# Shaping a minibinder against a Chitinophaga protein

The target was a prolyl-tRNA synthetase associated domain-containing protein from Chitinophaga, possibly a single domain of it. The site was made largely of loops, combining nonpolar patches, exposed backbone and positively charged side chains. All structures and binding changes here were computed, and none was checked by experiment.

Target sequence: MFYISEVKHTPPVVFKTALQEMVYTLLQEKQVPFERVDNDDAITMEDCILIDRQLNMKTVKTLFLCNRQQTNFYLFVTTAGKPFVTKDLSRVLGISRVSFAPVELLGTMLGTTIGATTIFGLLLDKEHAVQVVIDKDVLLEEWYGCSDGTTTSYMKISRDWIMHDFLAYTGHSPKVIEI

Starting sequence of the 76-residue binder: DEAEEAFRALAALPEPPPIGVMGYLGNLLQEARELEDDPEDAEENAEDARDLYRRMRKIVAEWREQVREFLRAERR

Co-folded model of the target and the binder:
């Protein structure tokens, strides 16, 4: 049975990761409203649908990519249902071929793991090694649905705050694309 | 192919990996297929595809080890 909690407006009582703690510390410090749920690890697509329904939002797909030499990094945010082909992204951006970054770099660069990639990982990118790329279709939604850095809690936040205030806070300039 | 069979075998386990792990593996498989289908830089693409398959096998092996440890604990 897939467990999902009621909607909560407060941080977790106990944090599972350093990134998760940084996320909620920031949101409280900036007095940013959010909704969240606690959930079992999602196994099926139906489990993911239940998370989106519980929060009444659409969870974005967040992909961590790099060039072949692993000298340029990209965090690509798109809609969950849109097919992704690495070559299409490279073409639209006019850059060399991109590939999915090694799993180890999710941990060392973004503070998370497979299945928990999140824009909040940019809190760790102090040297701005990561270029944020946003699918314009993400901007059609008023709410931004994403992981809190774990696979066991998801959140709903103002998309406007994410795109303007959060990215300004971390010092990242997003590139918005049509793909 | 061997990596694709390993991917399917994970999905059939009594305790399959979370969908995030399966999705990531699916992404690596798709990229490897794209490289194999691209005639430009064929030698480099073949090398990169082999690396992607190696990364997939590592993830599969790590998950199978977790399942083995789970089953060992259940025997107590």
């Amino acid at each position: 049975m897939f467990y999902i909690s009621e909607v909560k407006h407060t941080p977790p009582v106990v944090f599972k990761t350093a990134l998760q703690e940084m996320v909620y510390t920031l949101l409280q410090e900036k007095q940013v409203p959010f909704e969240r749920v606690d959930n079992d690890d999602a196994i099926t697509m139906e489990d993911c649908i239940l998370i989106d329904r519980q929060l009444n939002m659409k969870t974005v797909k967040t992909l961590f990519l790099c060039n072949r030499q692993q000298t340029n990094f990209y965090l690509f945010v798109t809609t969950a249902g849109k097919p992704f082909v690495t070559k299409d992204l490279s073409r639209v951006l006019g850059i060399s071929r991109v590939s999915f970054a090694p799993v180890e770099l999710l941990g060392t660069m973004l503070g998370t793991t497979i299945g928990a990639t999140t824009i909040f990982g940019l809190l760790l990118d102090k040297e701005h090694a990561v270029q944020v790329v946003i699918d314009k279709d993400v901007l059609l939604e008023e709410w931004y649905g994403c992981s809190d850095g774990t696979t066991t809690s998801y959140m709903k936040i103002s998309r406007d705050w994410i795109m303007h205030d959060f990215l300004a806070y971390t010092g990242h300039s997003p590139k918005v694309i049509e793909i | 192919d061997e990596a694709e069979e390993a991917f399917r075998a994970l999905a059939a386990l009594p305790e399959p990996p979370p969908i995030g792990v399966m999705g990531y593996l699916g992404n690596l498989l798709q990229e490897a297929r794209e490289l194999e289908d691209d005639p430009e830089d064929a030698e480099e693409n073949a090398e990169d595809a082999r690396d992607l398959y190696r990364r997939m096998r590592k993830i599969v092996a790590e998950w199978r080890e977790q399942v083995r440890e789970f089953l060992r604990a259940e025997r107590r």

In the starting model, a binder loop lay along target residues D41 to M45. Binder helix 2 crossed target F100 and I114, while helix 3 faced target R68, R97 and the backbone around A101. Each design was made from, and compared with, the best so far, called the parent sequence.

## Helices 2 and 3 around target F100

The first design changed R to F at position 55, in helix 3, where arginine had hydrogen-bonded to the backbone of target F100 and A101. This variant was predicted to associate less readily than the parent sequence. The ring rested against target P102 and V103, but it could not donate hydrogen bonds, and the new packing apparently did not make up for their loss.

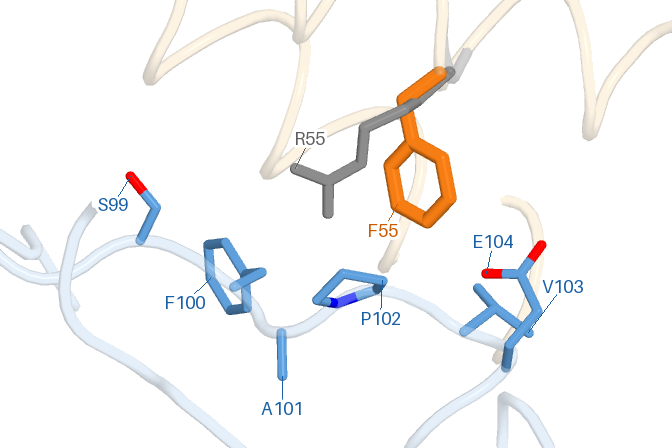
R to F at position 55 beside target F100 to V103, with the old side chain gray, the new one orange and target residues blue. In every panel, a dashed line is a polar contact in that particular model; the text counts only contacts that most of the models share.

Next came L to F at position 28 and D to P at position 38. The leucine, in helix 2, had leaned on target F100, and the aspartate, in a loop, had formed a salt bridge with target K87. With these mutations, the binder was predicted to hold the target far less firmly. No reliable pose emerged, so crowding by the ring, loss of the charge and stiffening of the loop all remained possible causes.

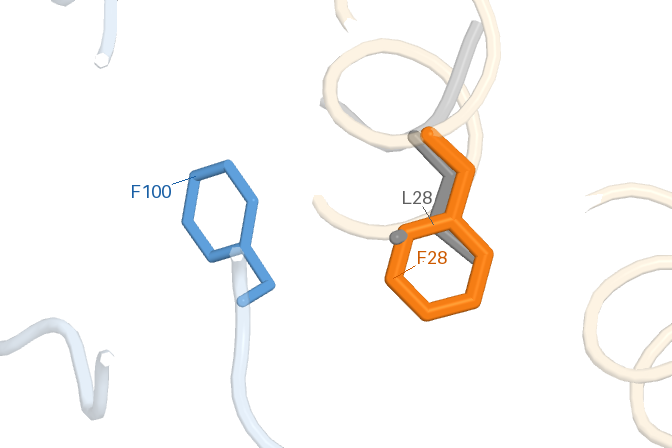
L to F at position 28, with target F100.

Another design paired E to L at position 34, in helix 2, with R to E at position 55. The glutamate had only grazed target V85 and T86, while the arginine had bonded to the backbone of target F100 and A101. Predicted binding was about the same. L34 settled against target V85, E55 hydrogen-bonded to the backbone of target V103, and binder K58 lost its salt bridge to target E104. Position 55 may have needed a polar group more than a particular charge, although the two mutations could have offset each other.

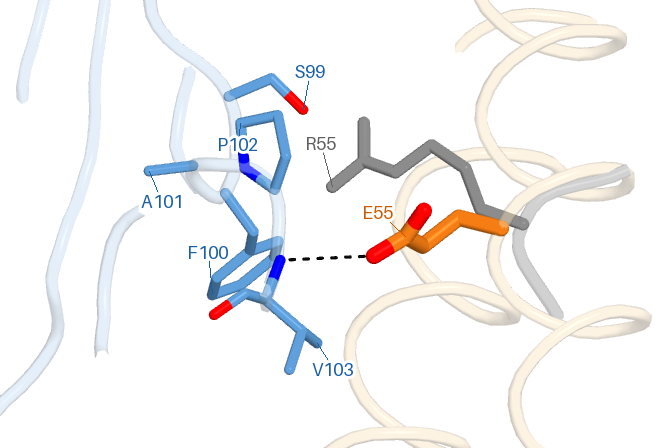
R to E at position 55, with target S99 to V103.

In helix 3, I to L at position 59 replaced a residue that had lain just within reach of target V103 and I114. Bearing this substitution, the binder was expected to bind with essentially unchanged strength. Leucine made fuller contact with target I114, but trading one similarly sized hydrocarbon for another seemingly mattered little. The parent sequence stayed as it was.

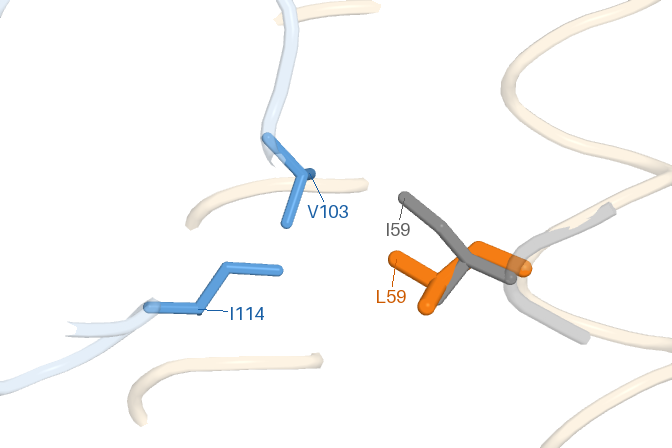
I to L at position 59, with target V103 and I114.

The following design combined N to A at position 27 with L to F at position 28, both of which had rested on target F100. The mutations severely compromised predicted affinity, and the complex could not be modelled with confidence. Both designs containing F28 had now fared this way, suggesting that the ring was too bulky beside target F100, though it was never tested alone.

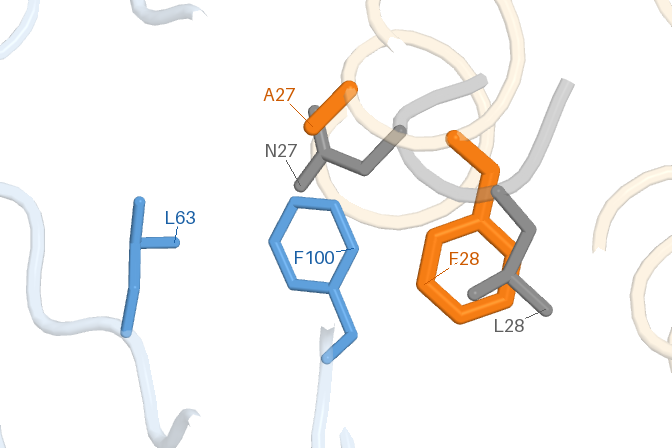
N to A at position 27 and L to F at position 28, with target L63 and F100.

Helix 2 then received V to L at position 21 and N to D at position 27. The valine had contacted target I114, and the asparagine target F100. For this variant, predicted binding improved. D27 kept the contact with target F100 and added a salt bridge to target K61, whereas L21 only brushed target I114. Binder E31 also gained a hydrogen bond to target T86. Placing a carboxylate beside a lysine, with little change in shape, was a plausible explanation, but neither mutation was isolated. Both were carried into the new parent sequence.

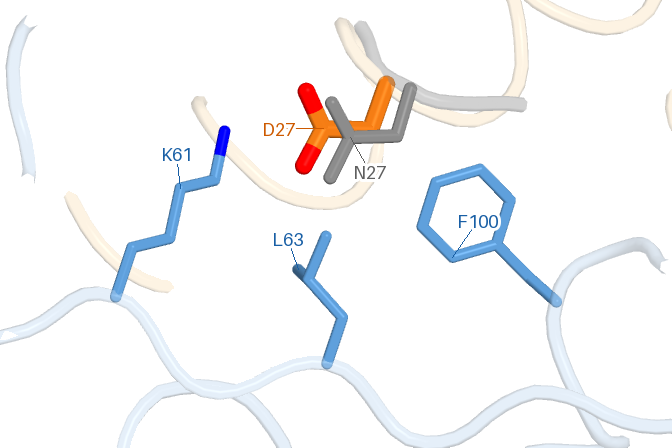
N to D at position 27, with target K61, L63 and F100.

## The leading loop and the charged edge

P to L at position 17 was tried with M to F at position 22. The proline, in the loop before helix 2, had skimmed target I43, and the methionine, in that helix, had no lasting target contact. This variant was predicted to associate much less readily than the parent sequence. L17 only grazed target A42 and I43, F22 stayed off the interface, and binder E31 lost polar links to target R97 and S99. The mutated residues' own contacts did not explain the drop.

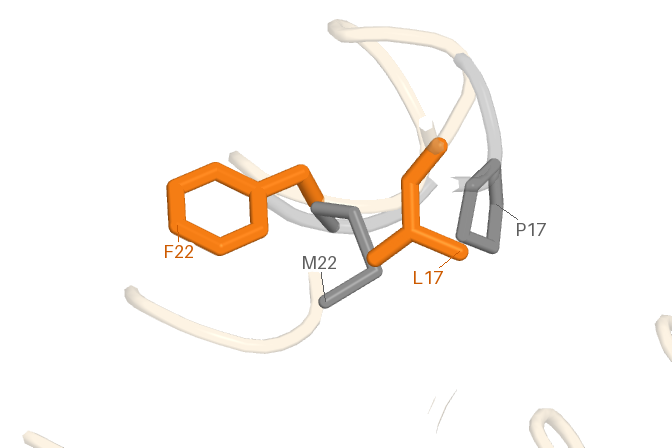
P to L at position 17 and M to F at position 22, with no target residue near enough to draw.

In the same loop, I to F at position 19 altered a residue that had nestled against target A42 to M45 and C48, its backbone hydrogen-bonded to that of target A42. The binder was predicted to hold the target about as firmly. Phenylalanine retained all these contacts, although binder P18 lost touch with target D41. The patch evidently had room for a ring but offered no reward for one.

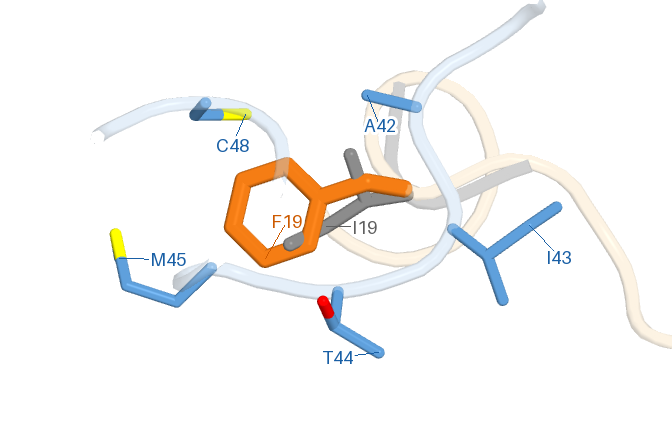
I to F at position 19, with target A42 to M45 and C48.

The next design carried L to E at position 35, in helix 2, and E to Q at position 44, in helix 3. The leucine had lain against target R97, and the glutamate had formed a salt bridge with target R68. Predicted binding was much weaker. E35 gained a salt bridge to target R97, but Q44 offered target R68 only a neutral hydrogen bond and packing. Binder Q30 and E31 also lost hydrogen bonds to target F84 and T86, respectively. Either the lost charge or the lost leucine could have been responsible; a new salt bridge was no guarantee of a gain.

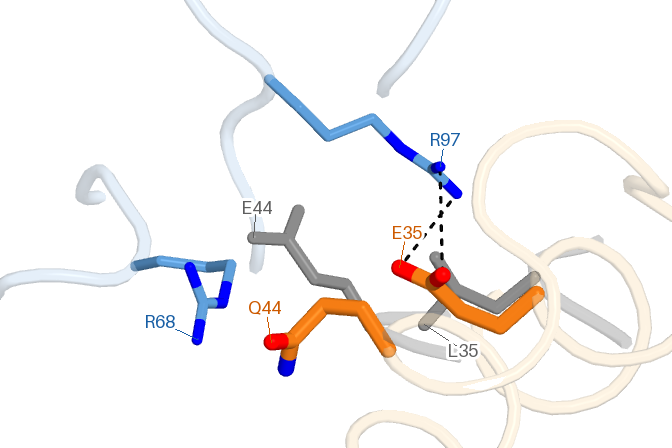
L to E at position 35 and E to Q at position 44, with target R68 and R97.

A to S at position 42 changed a helix 3 residue with no persistent target contact. Bearing this substitution, the binder was expected to bind with much the same strength. Serine also stayed clear of the target, while binder D38 replaced D48 in a salt bridge with target R97. A small change off the interface was apparently easy to absorb.

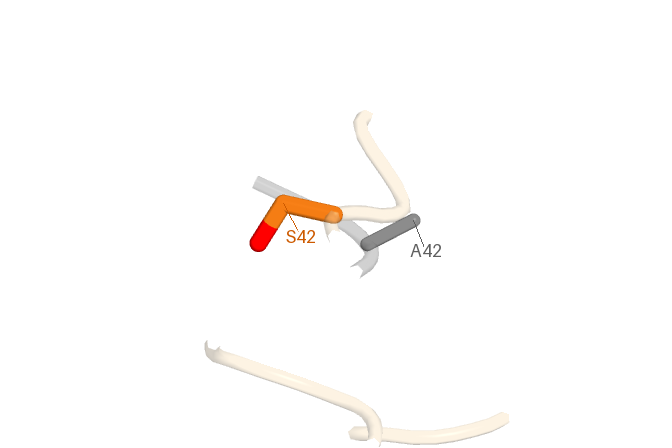
A to S at position 42, with no target residue near enough to draw.

I to F at position 19 then returned alongside M to F at position 22. As before, the isoleucine had covered target A42 to M45 and C48, and the methionine had no regular partner on the target. Together the mutations lowered predicted affinity. F19 preserved its contacts, and F22 made no steady ones. Because F19 alone had been neutral, the comparison implicated F22, perhaps through an effect on the binder's own packing.

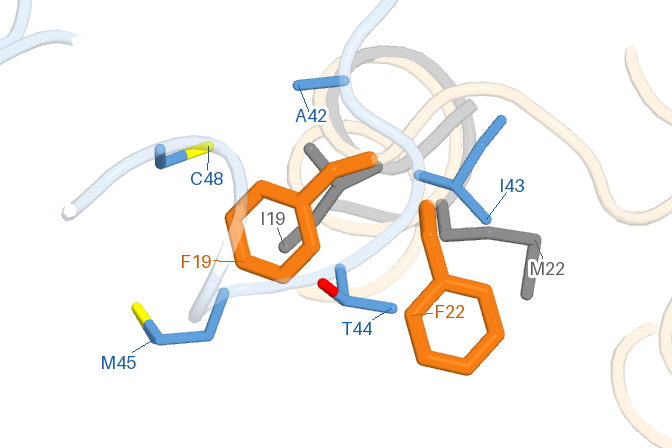
I to F at position 19 and M to F at position 22, with target A42 to M45 and C48.

Two acidic side chains were shortened next, by E to D at position 34 and E to D at position 44. They had touched target V85 and R68, respectively. Predicted binding persisted roughly unchanged. D34 scarcely reached target V85, but D44 kept the salt bridge to target R68, suggesting that charge mattered more than length there. The parent sequence was retained.

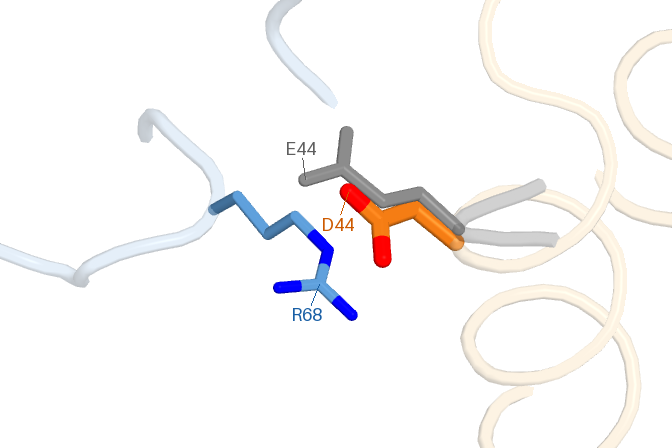
E to D at position 44, with target R68.

The leading loop then received P to V at position 18, where proline had sat against target D41 and I43. This variant was predicted to associate more readily than the parent sequence. The pose shifted, bringing V18 against target M45 and A80, binder P17 against target T44 and M45, and binder I19 against target Y154. I19 gave up its backbone hydrogen bond to target A42. Removing the proline's constraint probably let the loop find a better nonpolar fit. This design became the parent sequence.

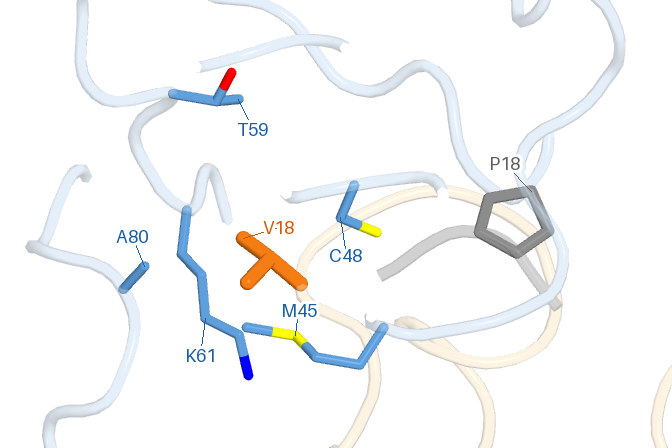
P to V at position 18, with the old binder overlaid on the new pose beside target M45, C48, T59, K61 and A80.

## Around the loop and along the helices

R to W at position 55 was combined with E to I at position 69, in helix 4. The arginine had bonded to the backbone of target F100 and A101, and the glutamate had lain against target I43. The binder was predicted to hold the target far less firmly, and no trustworthy pose was found. This agreed with the earlier poor showing of an aromatic residue at position 55, but I69 could also have contributed.

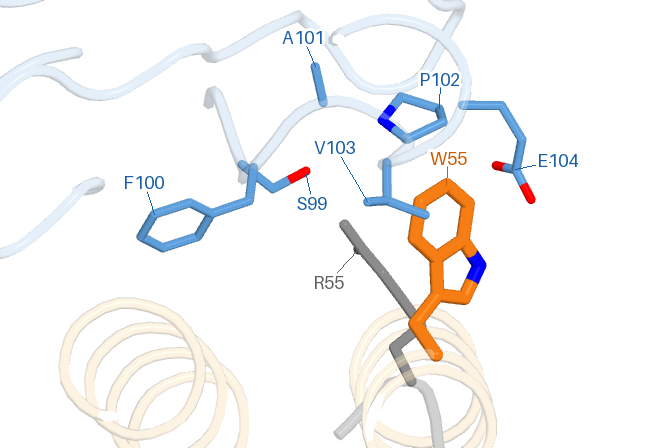
R to W at position 55, with target S99 to E104.

G to T at position 20 added a side chain to a loop residue whose backbone had hydrogen-bonded to that of target G115. Predicted binding was much weaker. Threonine touched target G115 without making that bond. The loop also slid back toward its earlier arrangement: binder P17 and V18 left target M45, and I19 regained its bond to target A42. Glycine's small size and backbone freedom probably allowed the close approach.

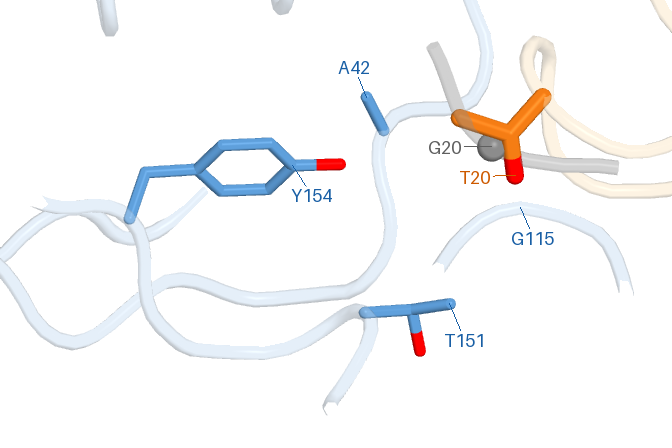
G to T at position 20, with target A42, G115, T151 and Y154.

E to R at position 44 replaced a glutamate that now formed salt bridges with target R68 and R97. Bearing this substitution, the binder was expected to bind far less strongly. R44 put a positive charge next to target R68, and the loop again slipped back. Repulsion and the lost salt bridges were likely causes, consistent with the designs carrying Q44 and D44.

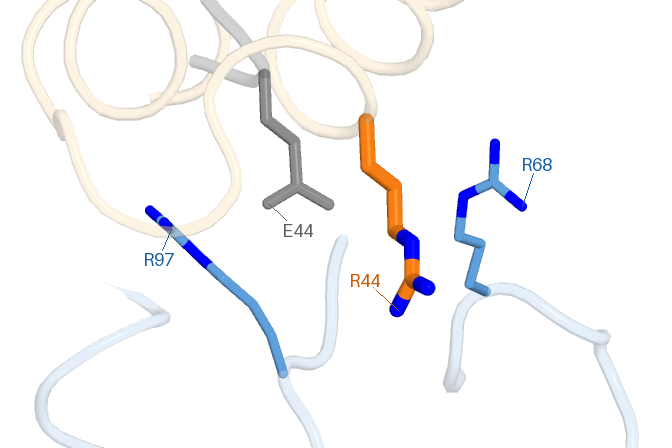
E to R at position 44, with target R68 and R97.

L to M at position 21 changed a helix 2 residue that had lightly touched target I114 and G115. The mutation sharply reduced predicted affinity. Methionine also just reached target I114, so its own contacts explained little. The loop reverted here too, hinting that leucine helped to support the neighbouring backbone.

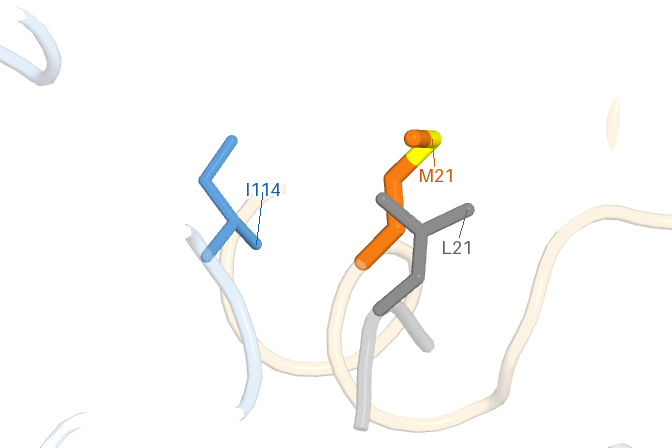
L to M at position 21, with target I114.

In helix 4, F to M at position 70 removed a ring that had rested on target I43. Predicted binding deteriorated greatly. Methionine made no lasting target contact, suggesting that the broad ring had been needed to cover this nonpolar spot. The loop slipped back once more. Since quite different mutations produced that same shift, the parent sequence's pose may have been delicately balanced.

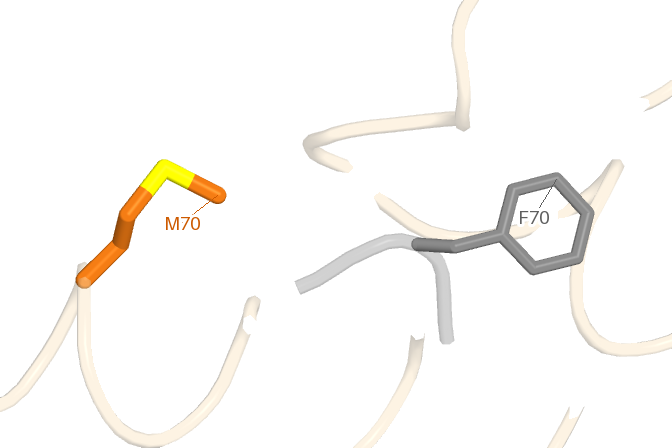
F to M at position 70, with the old binder overlaid on the new pose and no target residue near enough to draw.

## What this target wants from a binder

The best design carried P to V at position 18, V to L at position 21 and N to D at position 27. Its interface was modelled confidently, and its predicted binding was far better than that of the starting design.

Final sequence: DEAEEAFRALAALPEPPVIGLMGYLGDLLQEARELEDDPEDAEENAEDARDLYRRMRKIVAEWREQVREFLRAERR

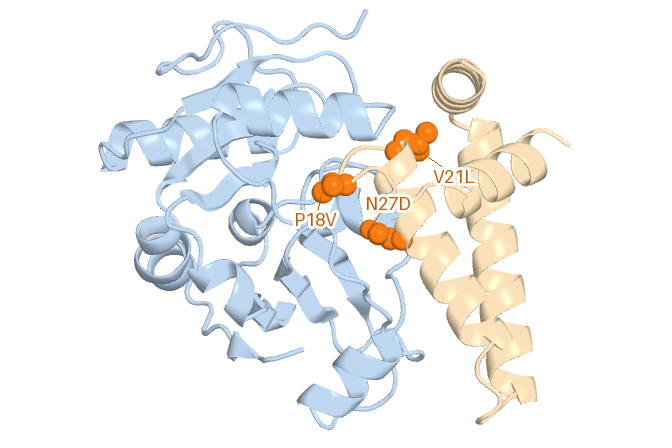
The final complex, with the target pale blue, the binder pale orange and side chains differing from the start shown as orange spheres.

The predictions favored a close-fitting nonpolar loop, with binder V18 against target M45 and A80, I19 against target C48 and Y154, and glycine at position 20 beside target G115. They also favored keeping binder L21, L28 on target F100, and F70 on target I43. Binder Y24 covered target V103 and I114, but was never varied.

Around this packing, the models favored acidic side chains facing the target's positive charges: binder D27 by target K61, D38 by target K87, and E44 and D48 by target R68 and R97. Of these, position 44 had the clearest evidence. Position 55 appeared to suit a flexible polar side chain that could bond to the target backbone.

The predictions argued against a positive charge at position 44, threonine at 20, methionine at 21 or 70, and phenylalanine at 55. With less certainty, since they came in paired mutations, they also disfavored tryptophan at 55 and phenylalanine at 22 or 28.